# Mutating a nanobody against a Chloroflexota RING-type E3 ubiquitin transferase

The target is a RING-type E3 ubiquitin transferase from Chloroflexota, possibly just one domain of it.

Target sequence: MESSIPTSEATPKQPKQNYTPPLTKSITPTATPEVEALFLYSRGLNLFRAEKFIESVNAFSTLIKRMPNLAIAYKSRAAAYYHMEKFELAKKDIEQALLLDVDLGGAYLYLGLIHKKEGDIELAQKNLQMAVNLIHPIRETEELRIAESALGNLNK

Starting nanobody (VHH): EVQLQESGGGLVQAGGSLRLSCAASGRTGLILRMGWFRQAPGKEREFVAEIDVPERYTYYADSVKGRFTISRDNAKNTVYLQMNSLKPEDTAVYYCAAMSLTSGKYDYWGQGTQVTVSS

Computed backbone of the complex, before any changes:
């Protein structure tokens, strides 16, 4: 295992003098797999928006482990990898997202952005145009704005 | 299947307020976001506001920011749009919509509720 994340936080102090446990275990239902998936995706997006891309990748990776056929999770992890300039990892996730949903406009968006960064302007234009064609202007406004801006600024 | 039912529309004078409600029912377990859209006669449907269901972050169109507030009652699976300082240009049919995690798109829509703002 290649991860060596140092932990420097102090051990949490949790006094239990005032805690009264629930009398029955049926008082509060446990989270369903669906609730866990929604939380993981939302958390990954919020971390992404906070530009905490490593943590965003971790949240999406946990989601993918639990729901390996969820195309938008791969696309969203690719977006985080793109901002980390990990373009080969991003392209791998984009490939998987498109295998799962060939019409996922956000995947073409990030593929186009990667090609733009790599200086392949023809492939960037092709993929950004595909993103603009597929991204619904009412349902997916932010990604459409990014795609249109990148397409309009191509060669600058 | 997700069903959405809007309520709370009506006629109001400019400067007034309305509160729209949208109740979600059916298979609501994978709803990621809920939002409000509107369509004025002869115009395209446009985004108004949305709320992220798990963490409750909110987003607004520039034309309504500061005047409209979206919120959600988790216990009732209901989303609200508080519309203050209403203007005649806010006149439209308002639609509730829900975004599924599986598609990442607003695939579920209500039938709409009319809001009319008179000058």
């Amino acid at each position: 295992m290649e991860s060596s994340i140092p932990t420097s936080e102090a051990t949490p102090k949790q006094p239990k003098q005032n805690y009264t446990p629930p009398l029955t275990k049926s008082i509060t239902p446990t989270a369903t797999p669906e609730v866990e998936a929604l939380f993981l995706y939302s958390r990954g997006l919020n971390l992404f928006r906070a530009e905490k891309f490593i943590e965003s990748v971790n949240a999406f990776s946990t989601l993918i482990k639990r729901m390996p056929n969820l195309a938008i999770a791969y696309k969203s992890r690719a977006a985080a990898y793109y901002h980390m300039e990990k373009f080969e990892l991003a392209k791998k996730d984009i490939e998987q997202a498109l295998l799962l949903d060939v019409d996922l406009g956000g995947a073409y968006l990030y593929l186009g952005l990667i090609h733009k960064k790599e200086g392949d302007i023809e492939l960037a234009q092709k993929n950004l145009q595909m993103a603009v064609n597929l991204i619904h202007p009412i349902r997916e406004t932010e990604e459409l704005r990014i795609a249109e801006s990148a397409l309009g600024n191509l060669n600058k | 299947e997700v069903q959405l039912q809007e309520s709370g529309g009506g006629l109001v004078q400019a400067g007034g307020s309305l509160r729209l409600s949208c109740a979600a029912s059916g298979r609501t377990g994978l709803i990621l976001r809920m939002g409000w859209f509107r369509q004025a006669p002869g115009k395209e449907r446009e985004f108004v506001a949305e709320i992220d269901v798990p963490e409750r972050y909110t987003y607004y169109a520039d034309s309504v920011k500061g005047r409209f507030t979206i919120s959600r009652d988790n216990a009732k699976n209901t989303v609200y749009l508080q519309m203050n300082s209403l203007k005649p240009e806010d006149t439209a049919v308002y639609y509730c919509a829900a975004m599924s995690l599986t598609s990442g798109k607003y695939d579920y829509w209500g039938q709409g509720t009319q809001v009319t703002v008179s000058s």

The site of interest on the target is largely helical. A stretch from Pro33 to Arg49 mixes hydrophobic, polar and charged side chains, and nearby loops contribute residues such as Met67, Leu70, Asp101 and Ile138. Numbering is sequential along each chain and follows no antibody scheme.

All structures and binding outcomes here come from computation, and none has been measured. Each trial mutates the running best and is compared with it. At first this is the starting nanobody, which cannot be placed on the target with confidence.

## Trial 1: Asp52 to Ala

Changing Asp52 to Ala in CDR2 is predicted to be neutral. The mutation trades a carboxylate for a methyl group, which forms no lasting contact with the target. The aspartate apparently contributes little in this background, and the starting design stays the running best.

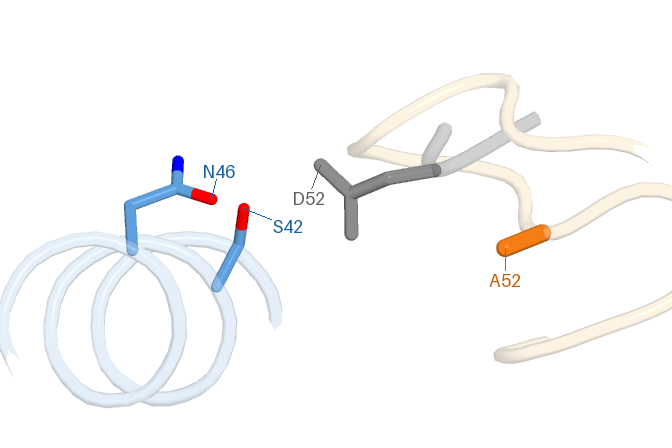
Asp52 to Ala near target Ser42 and Asn46, with the old side chain in gray, the new one in orange and target residues in blue. Only one of the repeated predictions is pictured each time, with dashes for its possible hydrogen bonds; the text goes by what most predictions agree on, which may be fewer bonds.

## Trial 2: Leu32 to Gly

Leu32 to Gly, in CDR1, underperforms in silico and is dropped. Neither version has a reliable placement, so contacts cannot explain the result. Glycine removes hydrophobic surface and loosens the backbone, and either could be costly.

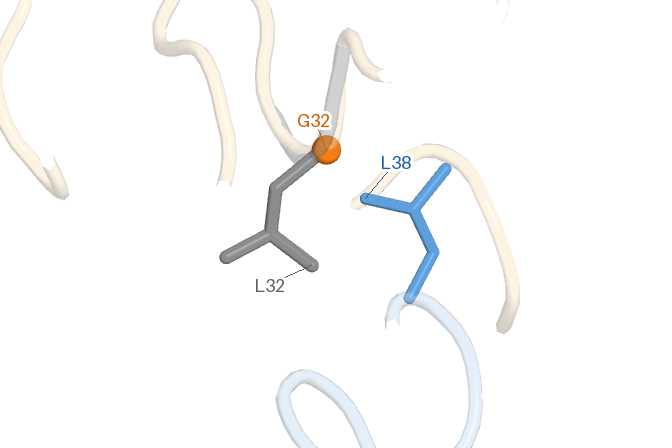
Leu32 to Gly beside target Leu38, with the old binder overlaid on the new pose.

## Trial 3: Gly29 to Ser, Arg33 to Ser, Glu55 to Asp and Asp107 to Gly

Together, these mutations leave predicted binding about where it was. They add a hydroxyl and remove a positive charge in CDR1, shorten an acid in CDR2 and remove another from CDR3. The binding mode remains uncertain, and none is kept.

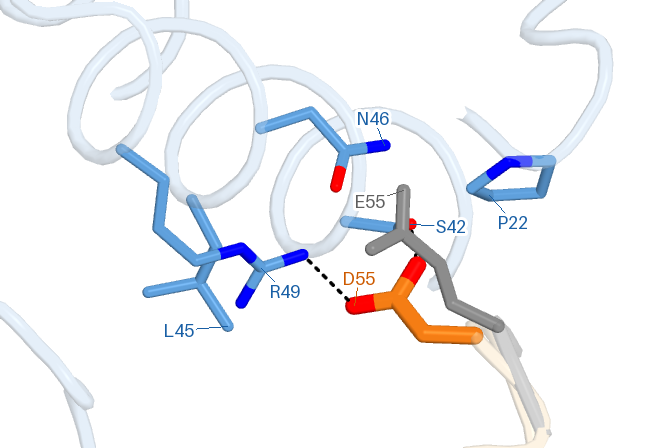
Glu55 to Asp near target Ser42, Leu45, Asn46 and Arg49, with the old binder overlaid on the new pose.

## Trial 4: Ile31 to Ala

Ile31 to Ala is expected to hurt, so isoleucine stays. Its branched side chain may support the shape of CDR1, but there is no dependable complex against which to check that idea.

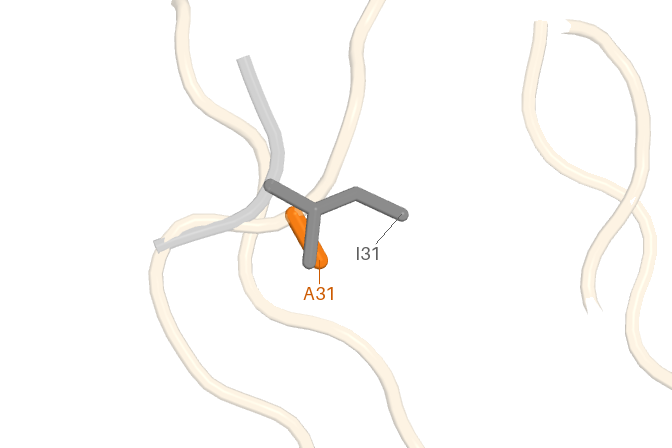
Ile31 to Ala, with the old binder overlaid on the new pose and no target residue near enough to draw.

## Trial 5: Asp107 to Val

Asp107 to Val makes little difference in silico and is not carried forward. Replacing this CDR3 acid with a small hydrophobic group still leaves the nanobody without a well-defined position on the target.

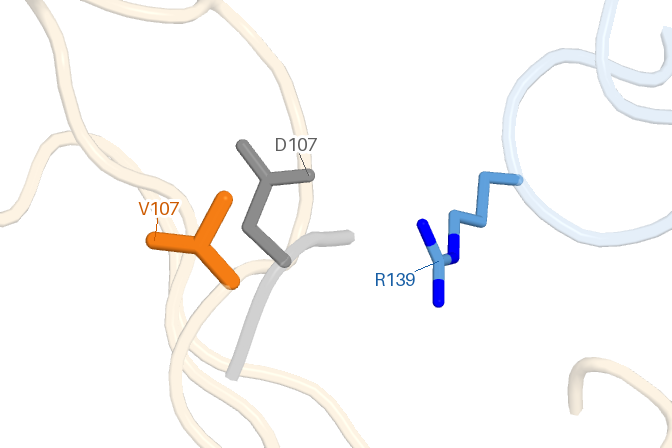
Asp107 to Val, shown with target Arg139.

## Trial 6: Pro54 to Ile, Tyr59 to Asn, Tyr106 to Lys and Asp107 to Phe

This combination is predicted to be deleterious and is discarded. It removes a rigid proline and two tyrosines while making CDR3 more positive. With the pose still unresolved, the loss cannot be traced to any one change.

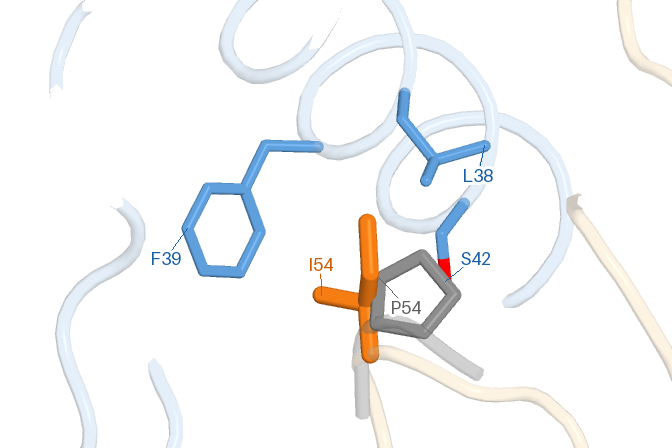
Pro54 to Ile near target Leu38, Phe39 and Ser42, with the old binder overlaid on the new pose.

## Trial 7: Leu30 to Trp and Ser100 to Leu

The pair is predicted to boost binding and becomes the running best. The nanobody now adopts a defined pose, in which Trp30 of CDR1 lies against target Glu34 and Met67. A broad indole ring suits both a flexible methionine and the aliphatic stem of a glutamate.

Leu100 in CDR3 has no persistent partner on the target, though it could influence the shape of its loop. Trp30 offers the more visible explanation, but the trial does not separate the two.

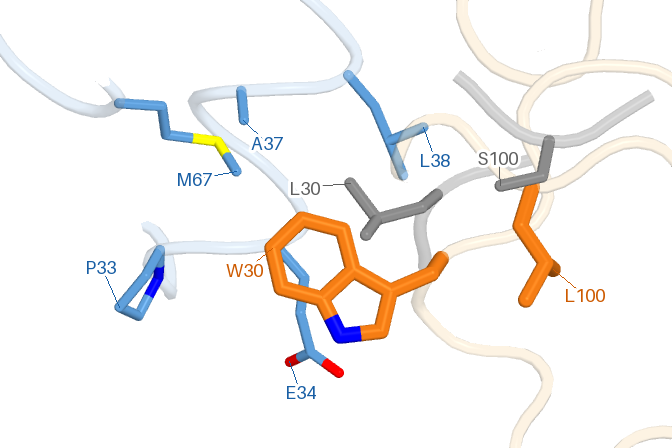
Leu30 to Trp and Ser100 to Leu, with target Pro33, Glu34, Ala37, Leu38 and Met67.

## Trial 8: Thr102 to Phe

Thr102 to Phe in CDR3 is expected neither to help nor to hurt. Threonine only grazes target Leu70, whereas phenylalanine rests on target Met67, and the pose moves so that binder Leu32 meets target Ser42. Extra contacts need not add up to a net gain, and Thr102 stays.

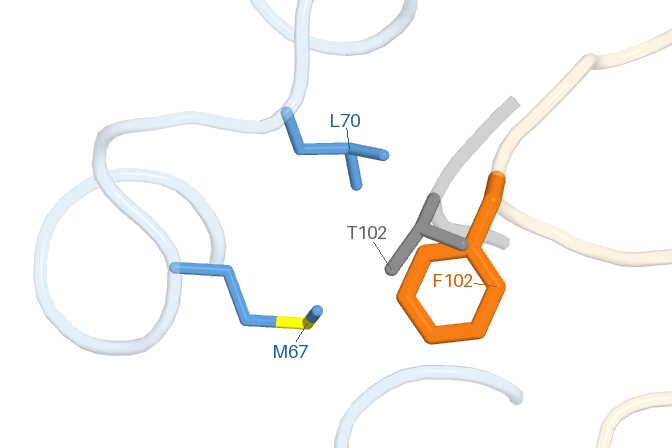
Thr102 to Phe beside target Met67 and Leu70.

## Trial 9: Asp52 to Glu

Asp52 to Glu outperforms the running best by a wide margin in silico and is adopted. The aspartate forms a hydrogen bond with target Ser42. Glutamate, in an adjusted pose, instead forms a salt bridge with target Arg49.

The charge is unchanged, so the likely advantage is reach: one more methylene lets the carboxylate pair with the arginine. This fits the neutral result for alanine, which replaced only the shorter acid, although in a design with no settled pose.

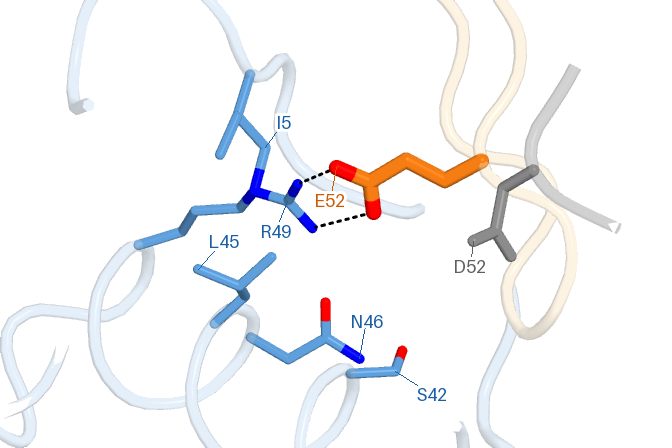
Asp52 to Glu among target Ser42, Leu45, Asn46 and Arg49.

## Trial 10: Gly29 to Leu and Thr58 to Ser

These two mutations are predicted to diminish binding, and neither is kept. Gly29 lightly brushes target Glu34 and Leu38, while leucine presses against Glu34. Ser58 gains marginal contact with target Thr11 and Gln14, where threonine had no regular partner. The nanobody also moves, and its Tyr57 comes off target Arg49. That loss may outweigh the new packing, but either mutation could be responsible.

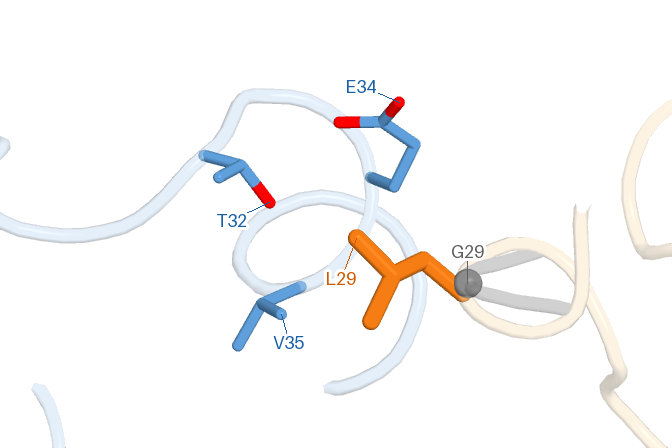
Gly29 to Leu near target Thr32, Glu34 and Val35, with the old binder overlaid on the new pose.

## Trial 11: Tyr57 to Asp

Tyr57 to Asp in CDR2 underperforms in silico. Tyrosine lies against target Asn46 and Arg49. Aspartate replaces this packing with a salt bridge to Arg49, and in the altered pose binder Tyr59 hydrogen-bonds to the same arginine.

An aromatic ring covering the arginine seems more valuable than another acid, perhaps because the running best already supplies a countercharge in Glu52. Tyr57 is retained.

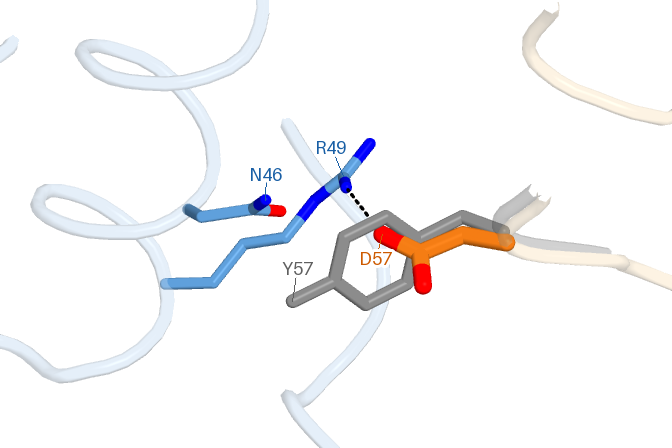
Tyr57 to Asp beside target Asn46 and Arg49, with the old binder overlaid on the new pose.

## Trial 12: Glu55 to Asp

On its own, Glu55 to Asp is predicted to be beneficial, and it joins the running best. Glutamate only skims target Phe39, Ser42 and Asn46. As the pose adjusts, aspartate makes hydrogen bonds with Ser42 and Asn46, probably because the shorter, less flexible chain holds its carboxylate at a suitable distance.

The same mutation was part of the neutral set in trial 3. There, its companions or the lack of a settled pose may have masked it.

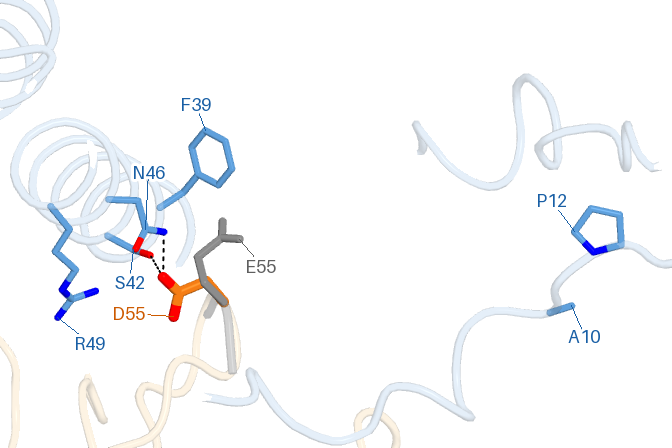
Glu55 to Asp with target Phe39, Ser42, Asn46 and Arg49.

## Trial 13: Leu32 to Arg

Leu32 to Arg is expected to hurt badly and is rejected. Leucine nestles against target Leu38 and Tyr41. Arginine keeps contact with Tyr41 and adds a hydrogen bond to it, but gives up Leu38. The accompanying movement separates binder Trp30 from target Ala37 and breaks the salt bridge between binder Lys105 and target Asp101.

Taken with the earlier loss for glycine, this suggests that position 32 needs hydrophobic bulk of about leucine's size.

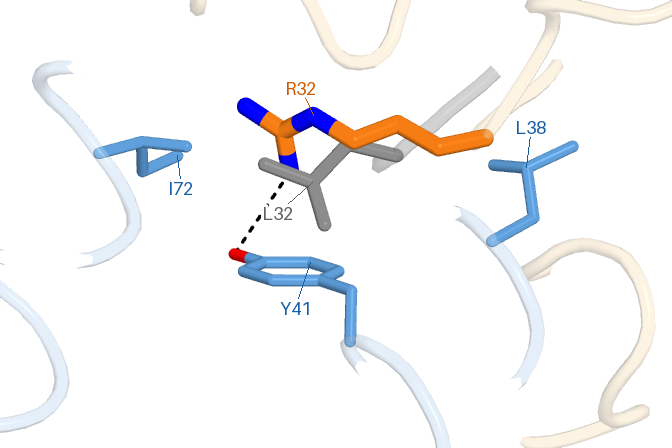
Leu32 to Arg near target Leu38, Tyr41 and Ile72.

## Trial 14: Gly29 to Phe, Trp30 to Leu, Glu52 to Asn and Arg56 to Gly

The set is predicted to be strongly deleterious and is discarded. The nanobody can no longer be placed reliably. It loses the indole that covered target Glu34, Ala37 and Met67, along with the charge that paired with target Arg49. Both are plausible causes, but a bulky ring at position 29 could also interfere. Arg56 had no stable target contact to lose.

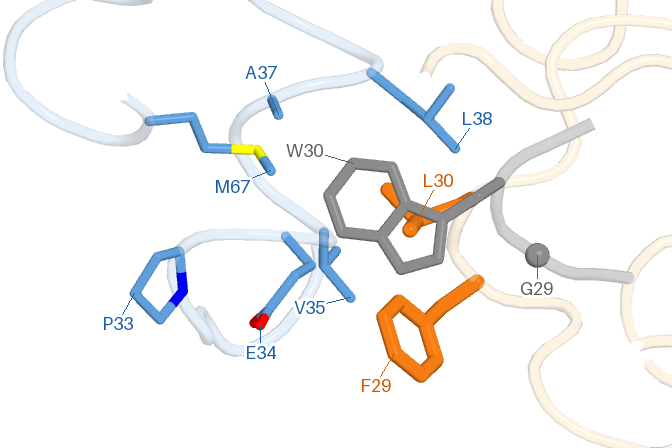
Trp30 to Leu and Gly29 to Phe, with target Glu34, Ala37, Leu38 and Met67.

## Trial 15: Met99 to Arg

Met99 to Arg in CDR3 is predicted to diminish binding sharply, so methionine stays. Direct contacts explain little, since methionine only just reaches target Arg139 and arginine only just reaches target Ile72. The pose changes, however, and binder Lys105 again loses its salt bridge to target Asp101. The new charge may disturb how CDR3 sits.

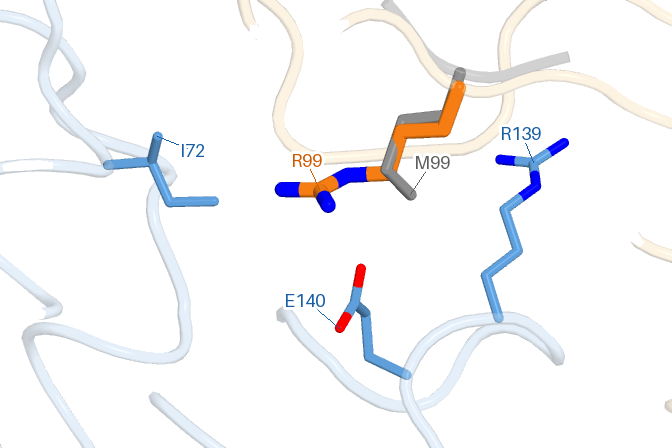
Met99 to Arg with target Ile72, Arg139 and Glu140.

## Trial 16: Gly29 to Ala, Arg56 to Gly, Thr58 to Asn and Tyr59 to Arg

This variant outperforms the running best in silico, and all four mutations are carried forward. Ala29 sits against target Glu34, which glycine hardly reached. Positions 56 and 58 have no consistent target contact before or after. Unlike the tyrosine it replaces, Arg59 grazes target Glu140, Thr141 and Glu142, an acidic patch that may attract it. The repositioned nanobody also brings its Pro54 onto target Phe39.

No single mutation can take the credit. Leu29 also packed against Glu34 in a variant that fared worse, so that contact alone does not ensure a gain.

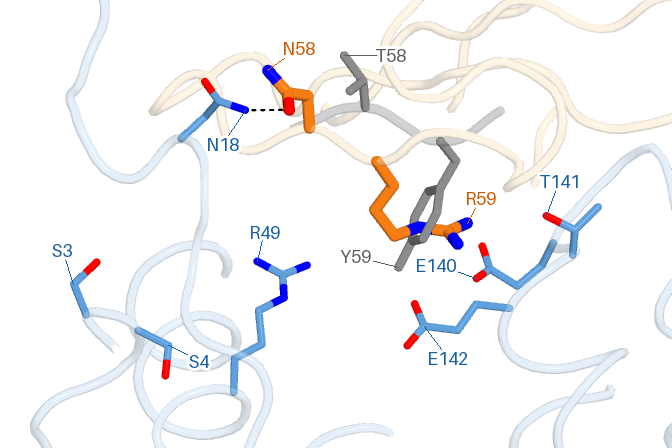
Tyr59 to Arg and Thr58 to Asn, with target Arg49, Glu140, Thr141 and Glu142.

## Trial 17: Leu101 to Thr

Leu101 to Thr in CDR3 underperforms severely in silico and is not kept. Leucine fits among target Ala37, Leu38, Tyr41 and Leu70, and with threonine no trustworthy pose remains. The shorter, polar side chain probably cannot fill this hydrophobic patch, which suggests that Leu101 anchors the interface.

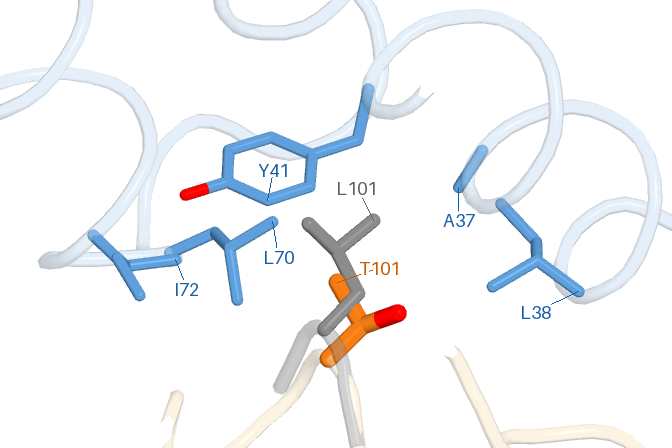
Leu101 to Thr among target Ala37, Leu38, Tyr41, Leu70 and Ile72.

## The final design

The overall best is the design from trial 16, which is predicted to bind far better than the start. It carries Gly29 to Ala, Leu30 to Trp, Asp52 to Glu, Glu55 to Asp, Arg56 to Gly, Thr58 to Asn, Tyr59 to Arg and Ser100 to Leu.

Final sequence: EVQLQESGGGLVQAGGSLRLSCAASGRTAWILRMGWFRQAPGKEREFVAEIEVPDGYNRYADSVKGRFTISRDNAKNTVYLQMNSLKPEDTAVYYCAAMLLTSGKYDYWGQGTQVTVSS

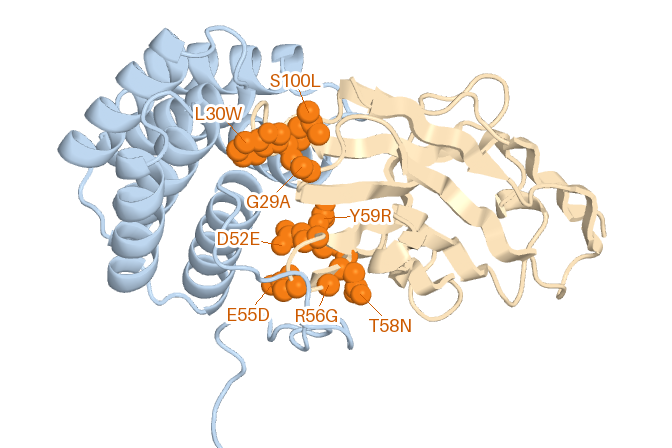
The whole final complex, with the target in pale blue, the binder in pale orange and side chains that differ from the start as orange spheres.

## What this target wants from a binder

The predictions favor a hydrophobic center, with binder Leu32 and Leu101 both covering target Leu38 and Tyr41. Beside them, the favored design has a large aromatic, Trp30, over target Glu34, Ala37 and Met67, and a small residue at position 29, although neither position was varied alone. Binder Pro54 extends the packing to target Phe39, and framework Phe37 leans on target Ile138.

Toward the polar end of the helix, the predictions favor acids of matched length: the longer Glu52 for target Arg49, and the shorter Asp55 for target Ser42 and Asn46. At binder position 57, an aromatic ring against Arg49 is preferred to a further acid. Binder Arg33 also lies near that arginine, a possible repulsion never tested in isolation. Elsewhere, binder Lys105 pairs with target Asp101 and rests on target Leu104, which argues for keeping a long, positive side chain there.

The modelled results warn against shrinking the central leucines or making them polar, placing arginine at position 99, and accepting a new contact at the cost of established ones.